User: A lone tyrosine stands out among the acidic and aliphatic residues of this site on a bacteriocin transport accessory protein from Erysipelotrichales. The binder is an antibody Fv.

Target: MRLRYKWLTVLLLALCCGCQAHRAKAEVKEVTIYDVAAMVEEKQSFVVVLTQSMCSSCKDFKTMLSTWEPSQDTILYVVKLEEAAQQEGIVKELFPDFYATPGIYYLKKGAVSDRFSASDYRSCTEAFTAWIKKHE

Starting design: VH: QVQLQQSDAELVKPGASVKISCKASGYTGTIIFIHWVKQKPEQGLEWIGYIFLYYDYTKYNEKFKGKATLTADKSSSTAYMQLNSLTSEDSAVYFCKMWTYGYWGQGTTLTVSS VL: DIVMTQSQKFMSTSLGNRVSVTCKASQNGNDHLAWFQQKPGQSPKTLIYSANNRASGVPDRFTGSGSGTDFTLTINNVQSEDLAEYFCQQRYGNRLTFGGGTKLEIK

Folding the sequences together gives this model.
């Protein structure tokens, strides 16, 4: 009887440990602006980050993300606008008020719903976490 | 109401090329992308690729790179698919399809016969 | 690419019955799955998008369910006009893959 309960206790702890072993993770998915256009048409809800390689605020934000621990599993879709001359029209069509990187947007069912900005992107962990949580 | 009108059925010889058209109407905005899909009799659907009608961007299924070439004429709201070096394996119904979940053309039957 | 498998190529039923068409993905594609109906000699028509959302004008006897890798199209109260082939479509990485189709027939 006691051995049976010890086995059940170990099994329950293993199941609980399995559940509590799940830690919220941030996934960065690199996509094209055309991928974003398709996601918009599909009425998806998601976070997009418009970036450039020659953007110090983008580098600061990337540094913050490298140690960022979200409150829930989070996917960030990152667009590199290095070929900005190629498709300015589609960027303007999707994000009419965009004029500087990083452009950090939440889309709800295919429509721009909110934008995140910070005065210092390297130290915006708390503000960004709160902003993400607002769009759960 | 969105409509996609495809060109008429084609009967061609092996080794030839064919260009199938897909004219779009009844849509708004510039975020218009057209998928091309192959259907052989009694078989499933195969995705060929897609093209943006108003932006110079295409994406291909690797299986169809070199076989298919996607182009668009935005002034006529028409997407095109050219199929090269035709064989009997290319005999199928080809559909154009607007957007991911959206509207289908009526299909274009291609028959490649010796 | 995500391989979409519809294990039943044919299904037979009687009018008024309930049928379920299944579709299995080789990996999780984040539920960007659609169901299409294709009647003989016609182009496909969208029934369900994003796994469980009914397209406009589609009767409510069509329902989509499932998530991850296992998806089901359920047709309640089968009507004569529902005799068609049914395909699933997965969208992943801006690429489309299709199930092999399931033909619904009446005995």
């Amino acid at each position: 009887m006691r051995l049976r309960y010890k086995w059940l206790t170990v099994l329950l702890l293993a199941l609980c440990c399995g559940c509590q072993a799940h830690r919220a993770k941030a996934e960065v998915k690199e996509v094209t602006i055309y991928d974003v256009a398709a996601m918009v048409e599909e009425k998806q809800s998601f976070v997009v980050v418009l970036t450039q390689s020659m953007c110090s605020s983008c580098k600061d934000f990337k540094t913050m993300l490298s140690t960022w621990e979200p409150s829930q599993d989070t996917i960030l879709y990152v667009v590199k606008l290095e070929e900005a001359a190629q498709q300015e029209g589609i960027v303007k069509e999707l994000f009419p008020d965009f004029y500087a990187t990083p452009g950090i947007y939440y889309l709800k069912k295919g429509a721009v719903s909110d934008r995140f900005s910070a005065s210092d992107y390297r130290s915006c962990t708390e503000a960004f976490t709160a902003w993400i949580k607002k769009h759960e | 109401q969105v409509q996609l009108q495809q060109s008429d059925a084609e009967l061609v010889k092996p080794g030839a090329s064919v260009k199938i058209s897909c004219k779009a109407s009844g849509y708004t905005g510039t975020i218009i992308f057209i998928h091309w899909v192959k259907q052989k009799p009694e078989q499933g659907l195969e995705w060929i690729g897609y093209i943006f009608l108003y932006y110079d961007y295409t994406k291909y299924n690797e299986k169809f790179k070199g076989k298919a070439t996607l182009t668009a004429d935005k002034s006529s709201s028409t997407a095109y698919m050219q199929l090269n070096s035709l064989t009997s394996e290319d005999s199928a119904v080809y559909f154009c399809k607007m957007w991911t979940y959206g509207y289908w053309g009526q299909g274009t039957t291609l028959t490649v016969s010796s | 690419d995500i391989v979409m498998t519809q294990s039943q190529k044919f299904m037979s039923t009687s009018l008024g019955n309930r049928v379920s068409v299944t579709c299995k993905a080789s990996q999780n594609g984040n539920d960007h799955l659609a169901w299409f109906q294709q009647k003989p000699g016609q182009s496909p028509k969208t029934l369900i998008y994003s796994a469980n959302n009914r397209a406009s004008g589609v009767p409510d006897r069509f329902t989509g369910s499932g998530s991850g890798t296992d998806f089901t199209l359920t047709i309640n109260n089968v009507q004569s006009e529902d005799l068609a082939e049914y395909f699933c479509q997965q969208r992943y990485g801006n690429r489309l893959t299709f199930g092999g189709g399931t033909k619904l027939e009446i005995k």

How should I read the comparisons?

Advisor: Every structure and binding outcome here is computed by a model rather than measured. Each mutant is compared with the working design, the best so far. H: and L: mark the binder's heavy and light chains, and unprefixed residues belong to the target. Numbering runs sequentially along each chain.

User: H:W99 rests against E41. What does H:W99Q do?

Advisor: The mutant is predicted to bind more tightly and becomes the working design. Glutamine still meets E41, and H:Y55 gains a hydrogen bond to E93. A slimmer, neutral polar side chain probably suits this acidic neighbor better than a bulky ring.

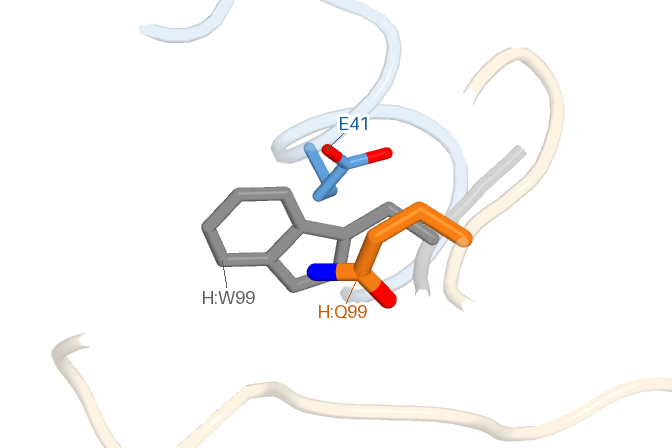
H:W99Q beside E41, with the old side chain gray, the new one orange and target residues blue. In every panel, a dashed line is a polar contact in that particular model; the text counts only contacts that most of the models share.

User: H:Y57 touches Y34, and L:R91 forms a salt bridge with E42. How about H:Y57H/L:R91K?

Advisor: Predicted affinity is higher, so both replacements carry forward. Histidine keeps the Y34 contact and lysine keeps the salt bridge, while L:H32 loses its hydrogen bond to Q44 and L:N94 loosens from D35. These contacts don't explain the gain.

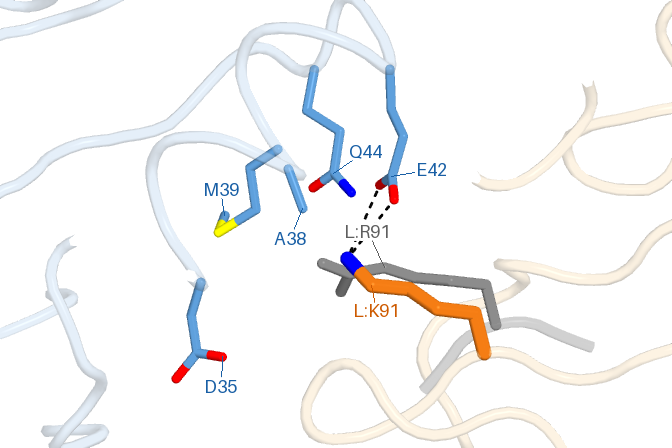
L:R91K near D35, A38, E42 and Q44.

User: H:Y55 lies against G89 and I90 and hydrogen-bonds to E93, while L:G93 has no stable partner. What about H:Y55F/L:G93S?

Advisor: It scores about level with the working design, which stays. Phenylalanine retains the packing without the hydrogen bond, and serine finds no lasting contact. H:I31 leaves I90, and H:K59 loses a salt bridge to D35. The tyrosine hydroxyl appears dispensable here.

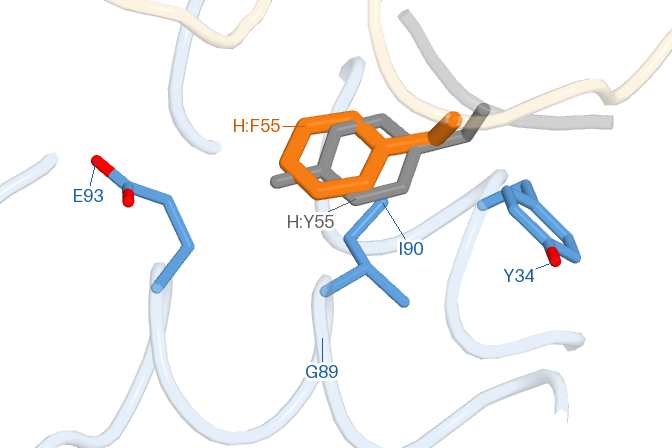
H:Y55F with Y34, G89, I90 and E93.

User: H:F52 contacts Y34 and A37, and L:N94 only grazes Y34, D35, A38 and E42. What happens with H:F52L/L:N94T?

Advisor: This mutant outperforms the working design in silico and takes its place. Leucine keeps Y34, and threonine settles against D35. H:F33 picks up A37 and H:T100 gains hydrogen bonds to E41, though the links from H:Y55 to E93 and H:K59 to D35 disappear. The loops may sit better against that helix, but neither replacement can be credited alone.

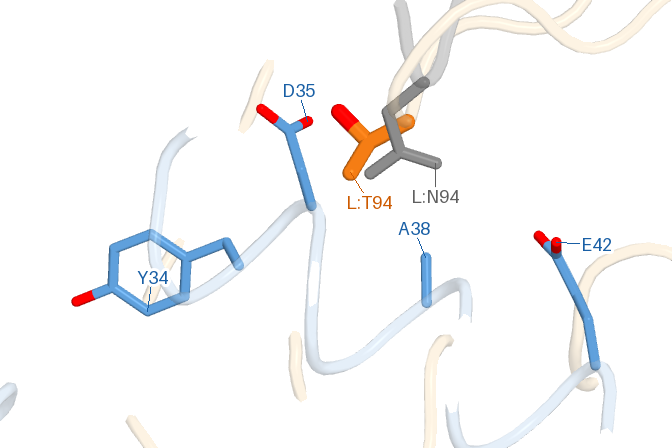
L:N94T among Y34, D35, A38 and E42.

User: H:I31 nestles among A37, I90, E93 and L94, and H:Y101 leans on E42. How does H:I31L/H:Y101P fare?

Advisor: It is predicted to bind more weakly and is set aside. Leucine moves over to V40 and E41, and proline makes no sustained contact. H:Q99 and H:Y55 gain hydrogen bonds, but H:T100 loses its bond to E42. Either leaving the nonpolar patch or uncovering E42 could be responsible.

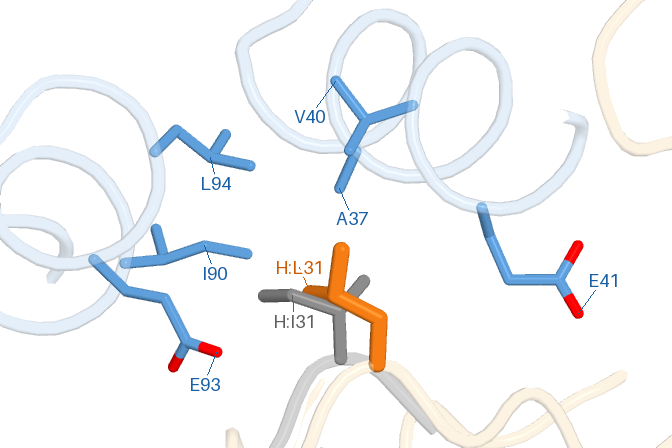
H:I31L with A37, V40, E41, I90, E93 and L94.

User: H:F33 covers A37, A38 and E41, while H:Y50 just brushes Y34. And H:F33I/H:Y50S?

Advisor: The pair scores far below the working design. Isoleucine reaches only A38, serine has no regular partner, and L:T94 slips off D35. Losing the broad phenyl ring is a plausible cause, although this pair cannot separate the replacements.

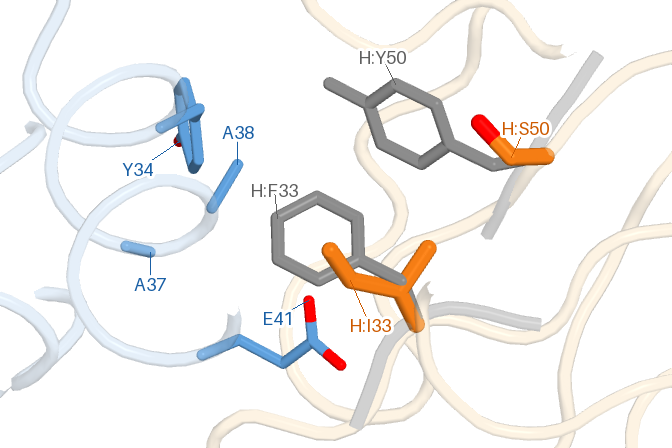
H:F33I/H:Y50S facing Y34, A37, A38 and E41.

User: What of H:I31N/H:H57W, changing the isoleucine by A37, I90, E93 and L94 and the histidine on Y34?

Advisor: Predicted affinity is much lower. Asparagine touches A37 and L94 and hydrogen-bonds to the A37 backbone, but gives up I90 and E93. Tryptophan stays on Y34. New hydrogen bonds also form from H:T30 and H:Y55, so added polar contacts may be a poor trade for the isoleucine's packing. The tryptophan's bulk could contribute too.

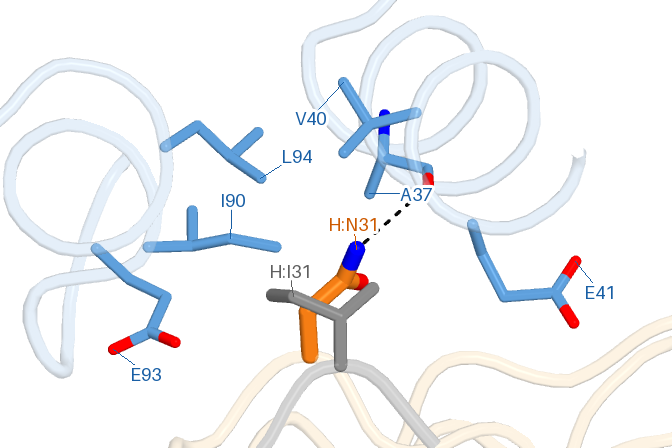
H:I31N near A37, I90, E93 and L94.

User: H:Y55 now lies along G89, I90 and E93, and L:T94 meets D35. What does H:Y55R/L:T94V give?

Advisor: It is inferior by the score. Arginine keeps I90 and forms a salt bridge with E93 but loses G89, while valine hardly reaches D35. H:I31 also loses A37. The new charge pair apparently fails to offset removing the ring, the threonine hydroxyl, or both.

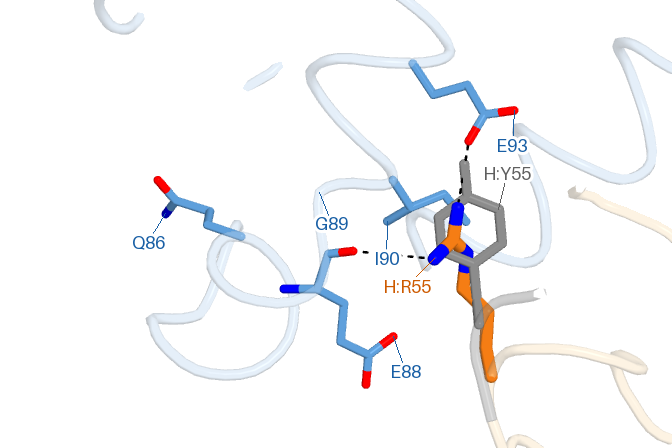
H:Y55R alongside G89, I90 and E93.

User: Suppose the only replacement is H:I31E, at the position touching A37, I90, E93 and L94.

Advisor: That mutant is predicted to bind far more weakly. Its placement on the target is too uncertain to read contacts from. A carboxylate would likely be costly to bury against nonpolar residues, especially with E93 nearby to repel it.

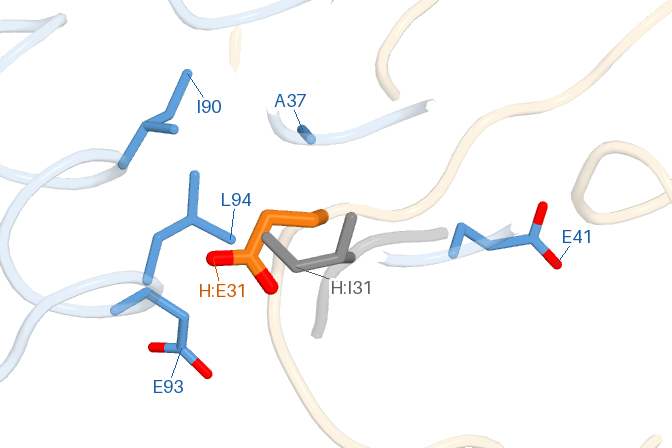
H:I31E with A37, E41, I90, E93 and L94.

User: H:T100 hydrogen-bonds to E41 and E42, and L:G93 skims D35. How does H:T100D/L:G93Y compare?

Advisor: It underperforms by a wide margin in silico, and no reliable binding arrangement emerges. Aspartate would put a negative charge where a hydroxyl serves the glutamates, which suggests repulsion. Crowding from the tyrosine is also possible.

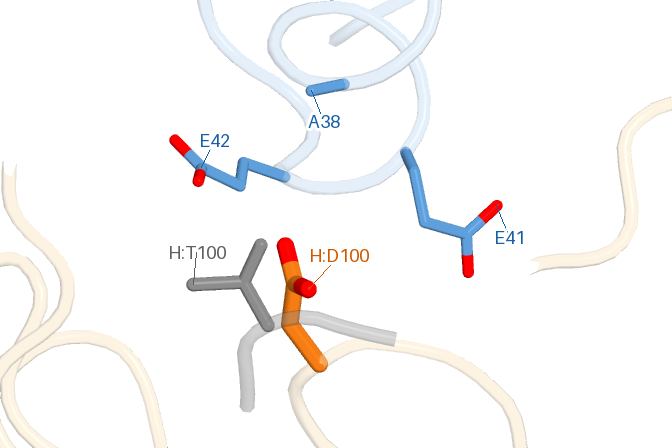
H:T100D beside A38, E41 and E42.

User: H:I31Y/H:F33A changes both the residue reaching I90, E93 and L94 and the ring over A37, A38 and E41. What follows?

Advisor: Predicted affinity is far lower. The binder shifts, with tyrosine contacting A37, E41 and I90 and hydrogen-bonding to E93, while alanine scarcely meets A38 and E42. New hydrogen bonds from H:H35 to E42 and H:Y50 to D35 seem unable to make up for the original fit.

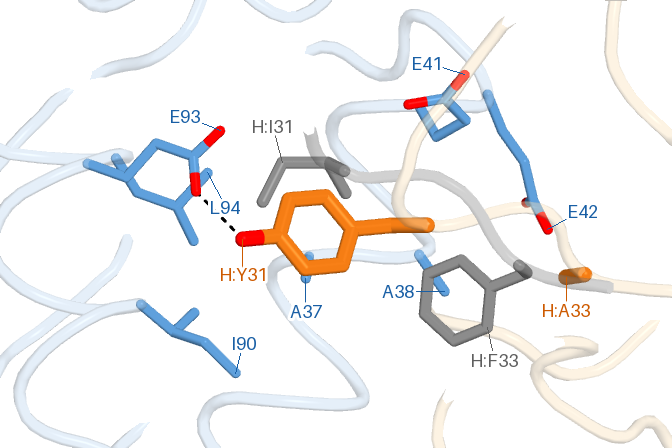
H:I31Y/H:F33A with A37, A38, E41, I90 and E93.

User: H:T30 hydrogen-bonds to E93, and H:Q99 sits against E41. What about H:T30S/H:Q99D?

Advisor: By the score, it is greatly inferior. Serine preserves the E93 bond, but aspartate brings its negative charge close to E41. H:T100 loses hold of E42, and H:I31 of L94. Repulsion at H:99 is the likelier cause, though it is not isolated here.

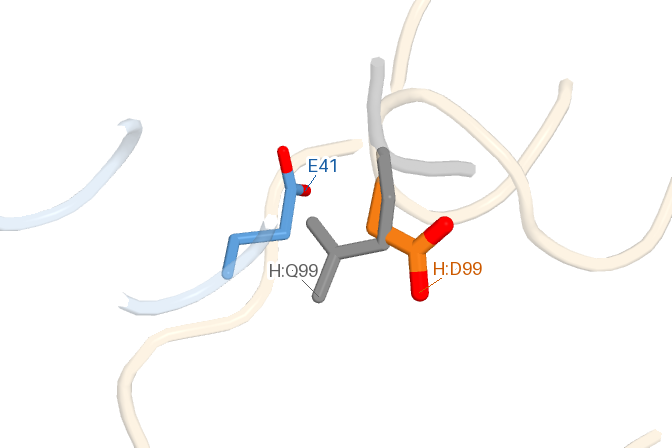
H:Q99D next to E41.

User: And H:Q99Y alone, at that same contact with E41?

Advisor: It scores far below the working design. Tyrosine still touches E41, but H:Y55 comes off G89 and L:T94 off D35. Since glutamine also scores above tryptophan, a large ring here may disturb how the other loops sit.

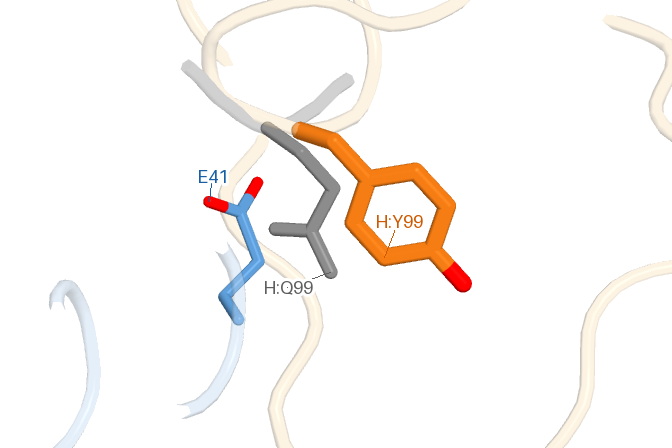
H:Q99Y next to E41.

User: What does H:F33I do by itself, replacing the ring on A37, A38 and E41?

Advisor: The mutant is predicted to bind much more weakly, with no dependable model of the complex. This replacement is therefore enough for a large loss without H:Y50S. A short, branched side chain probably cannot cover the same stretch of helix.

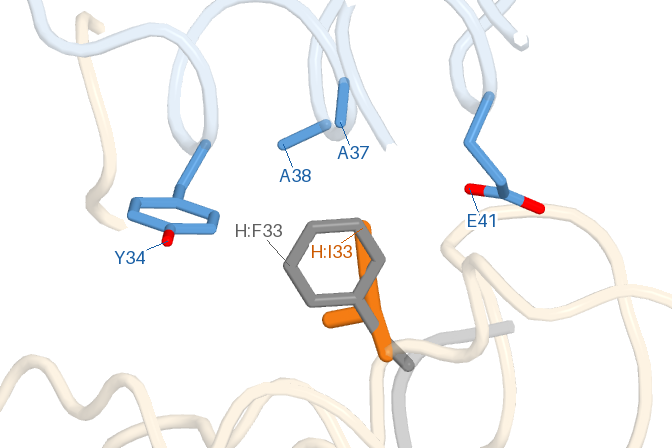
H:F33I with Y34, A37, A38 and E41.

User: How does H:F33L handle those same contacts?

Advisor: It underperforms heavily in silico, and its position on the target is likewise unresolved. Leucine is hydrophobic and branches farther from the backbone than isoleucine, so the missing feature seems to be the ring's size or flatness.

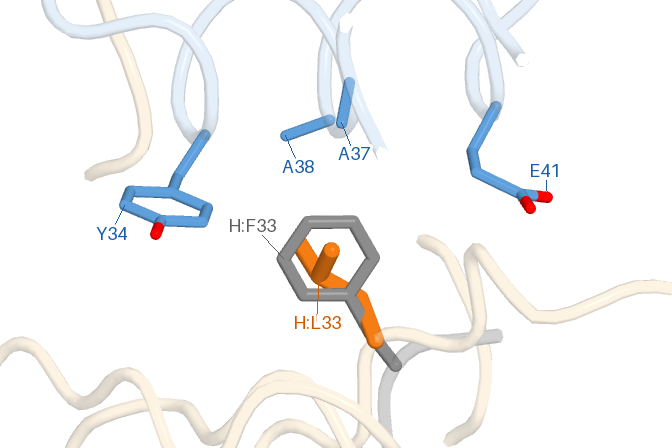
H:F33L with Y34, A37, A38 and E41.

User: H:D56 has no persistent target contact. What happens in H:F33I/H:D56G, where it changes along with the ring over A37, A38 and E41?

Advisor: Predicted affinity is again much lower. The binder repositions, with isoleucine on A38 and E41 but off A37, and glycine unengaged. H:K59 regains its salt bridge to D35, and H:Y55 trades G89 for Y34. Removing the acid apparently cannot compensate for the missing ring.

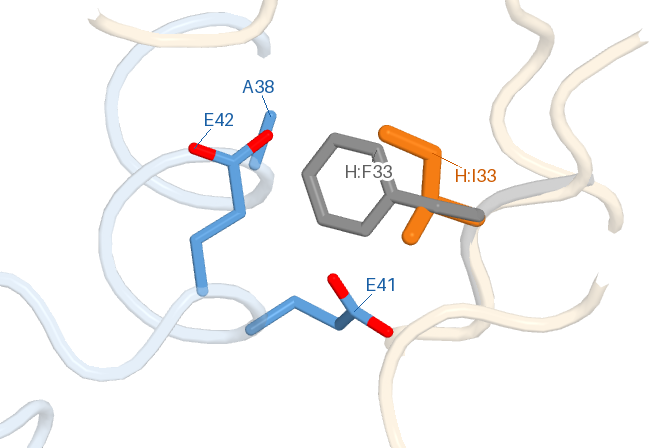
H:F33I near A38, E41 and E42, with the old binder laid onto the new pose.

User: Which design comes out best overall?

Advisor: The one carrying H:F52L/H:Y57H/H:W99Q/L:R91K/L:N94T. It scores far above the start, and its interface is predicted with confidence.

Final design: VH: QVQLQQSDAELVKPGASVKISCKASGYTGTIIFIHWVKQKPEQGLEWIGYILLYYDHTKYNEKFKGKATLTADKSSSTAYMQLNSLTSEDSAVYFCKMQTYGYWGQGTTLTVSS VL: DIVMTQSQKFMSTSLGNRVSVTCKASQNGNDHLAWFQQKPGQSPKTLIYSANNRASGVPDRFTGSGSGTDFTLTINNVQSEDLAEYFCQQKYGTRLTFGGGTKLEIK

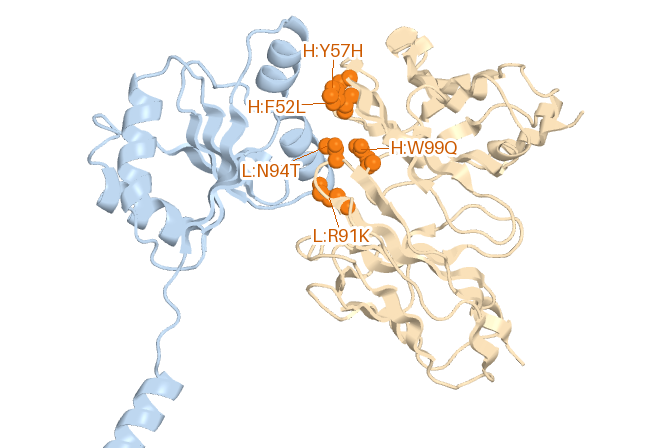
The whole final complex, with the target pale blue, the binder pale orange and side chains that differ from the start as orange spheres.

User: So what does this target want from a binder?

Advisor: The predictions favor closely fitted nonpolar packing beside polar groups that suit the target's acids. They prefer phenylalanine at H:33, spanning A37, A38 and E41, and isoleucine at H:31, against A37, I90 and L94. Around E41 and E42, they favor neutral glutamine at H:99 and a hydrogen-bonding threonine at H:100, accompanied by H:Y101 and a positive charge at L:91.

With support only from paired replacements, H:L52 and H:H57 suit Y34, an aromatic ring at H:55 suits G89 and I90, and L:T94 suits D35.

The predictions disfavor an acid at H:31 and probably at H:99 and H:100, bulky aromatics at H:99, and aliphatic substitutes at H:33. An extra hydrogen bond or salt bridge is no assurance of higher predicted affinity when packing is lost along the way.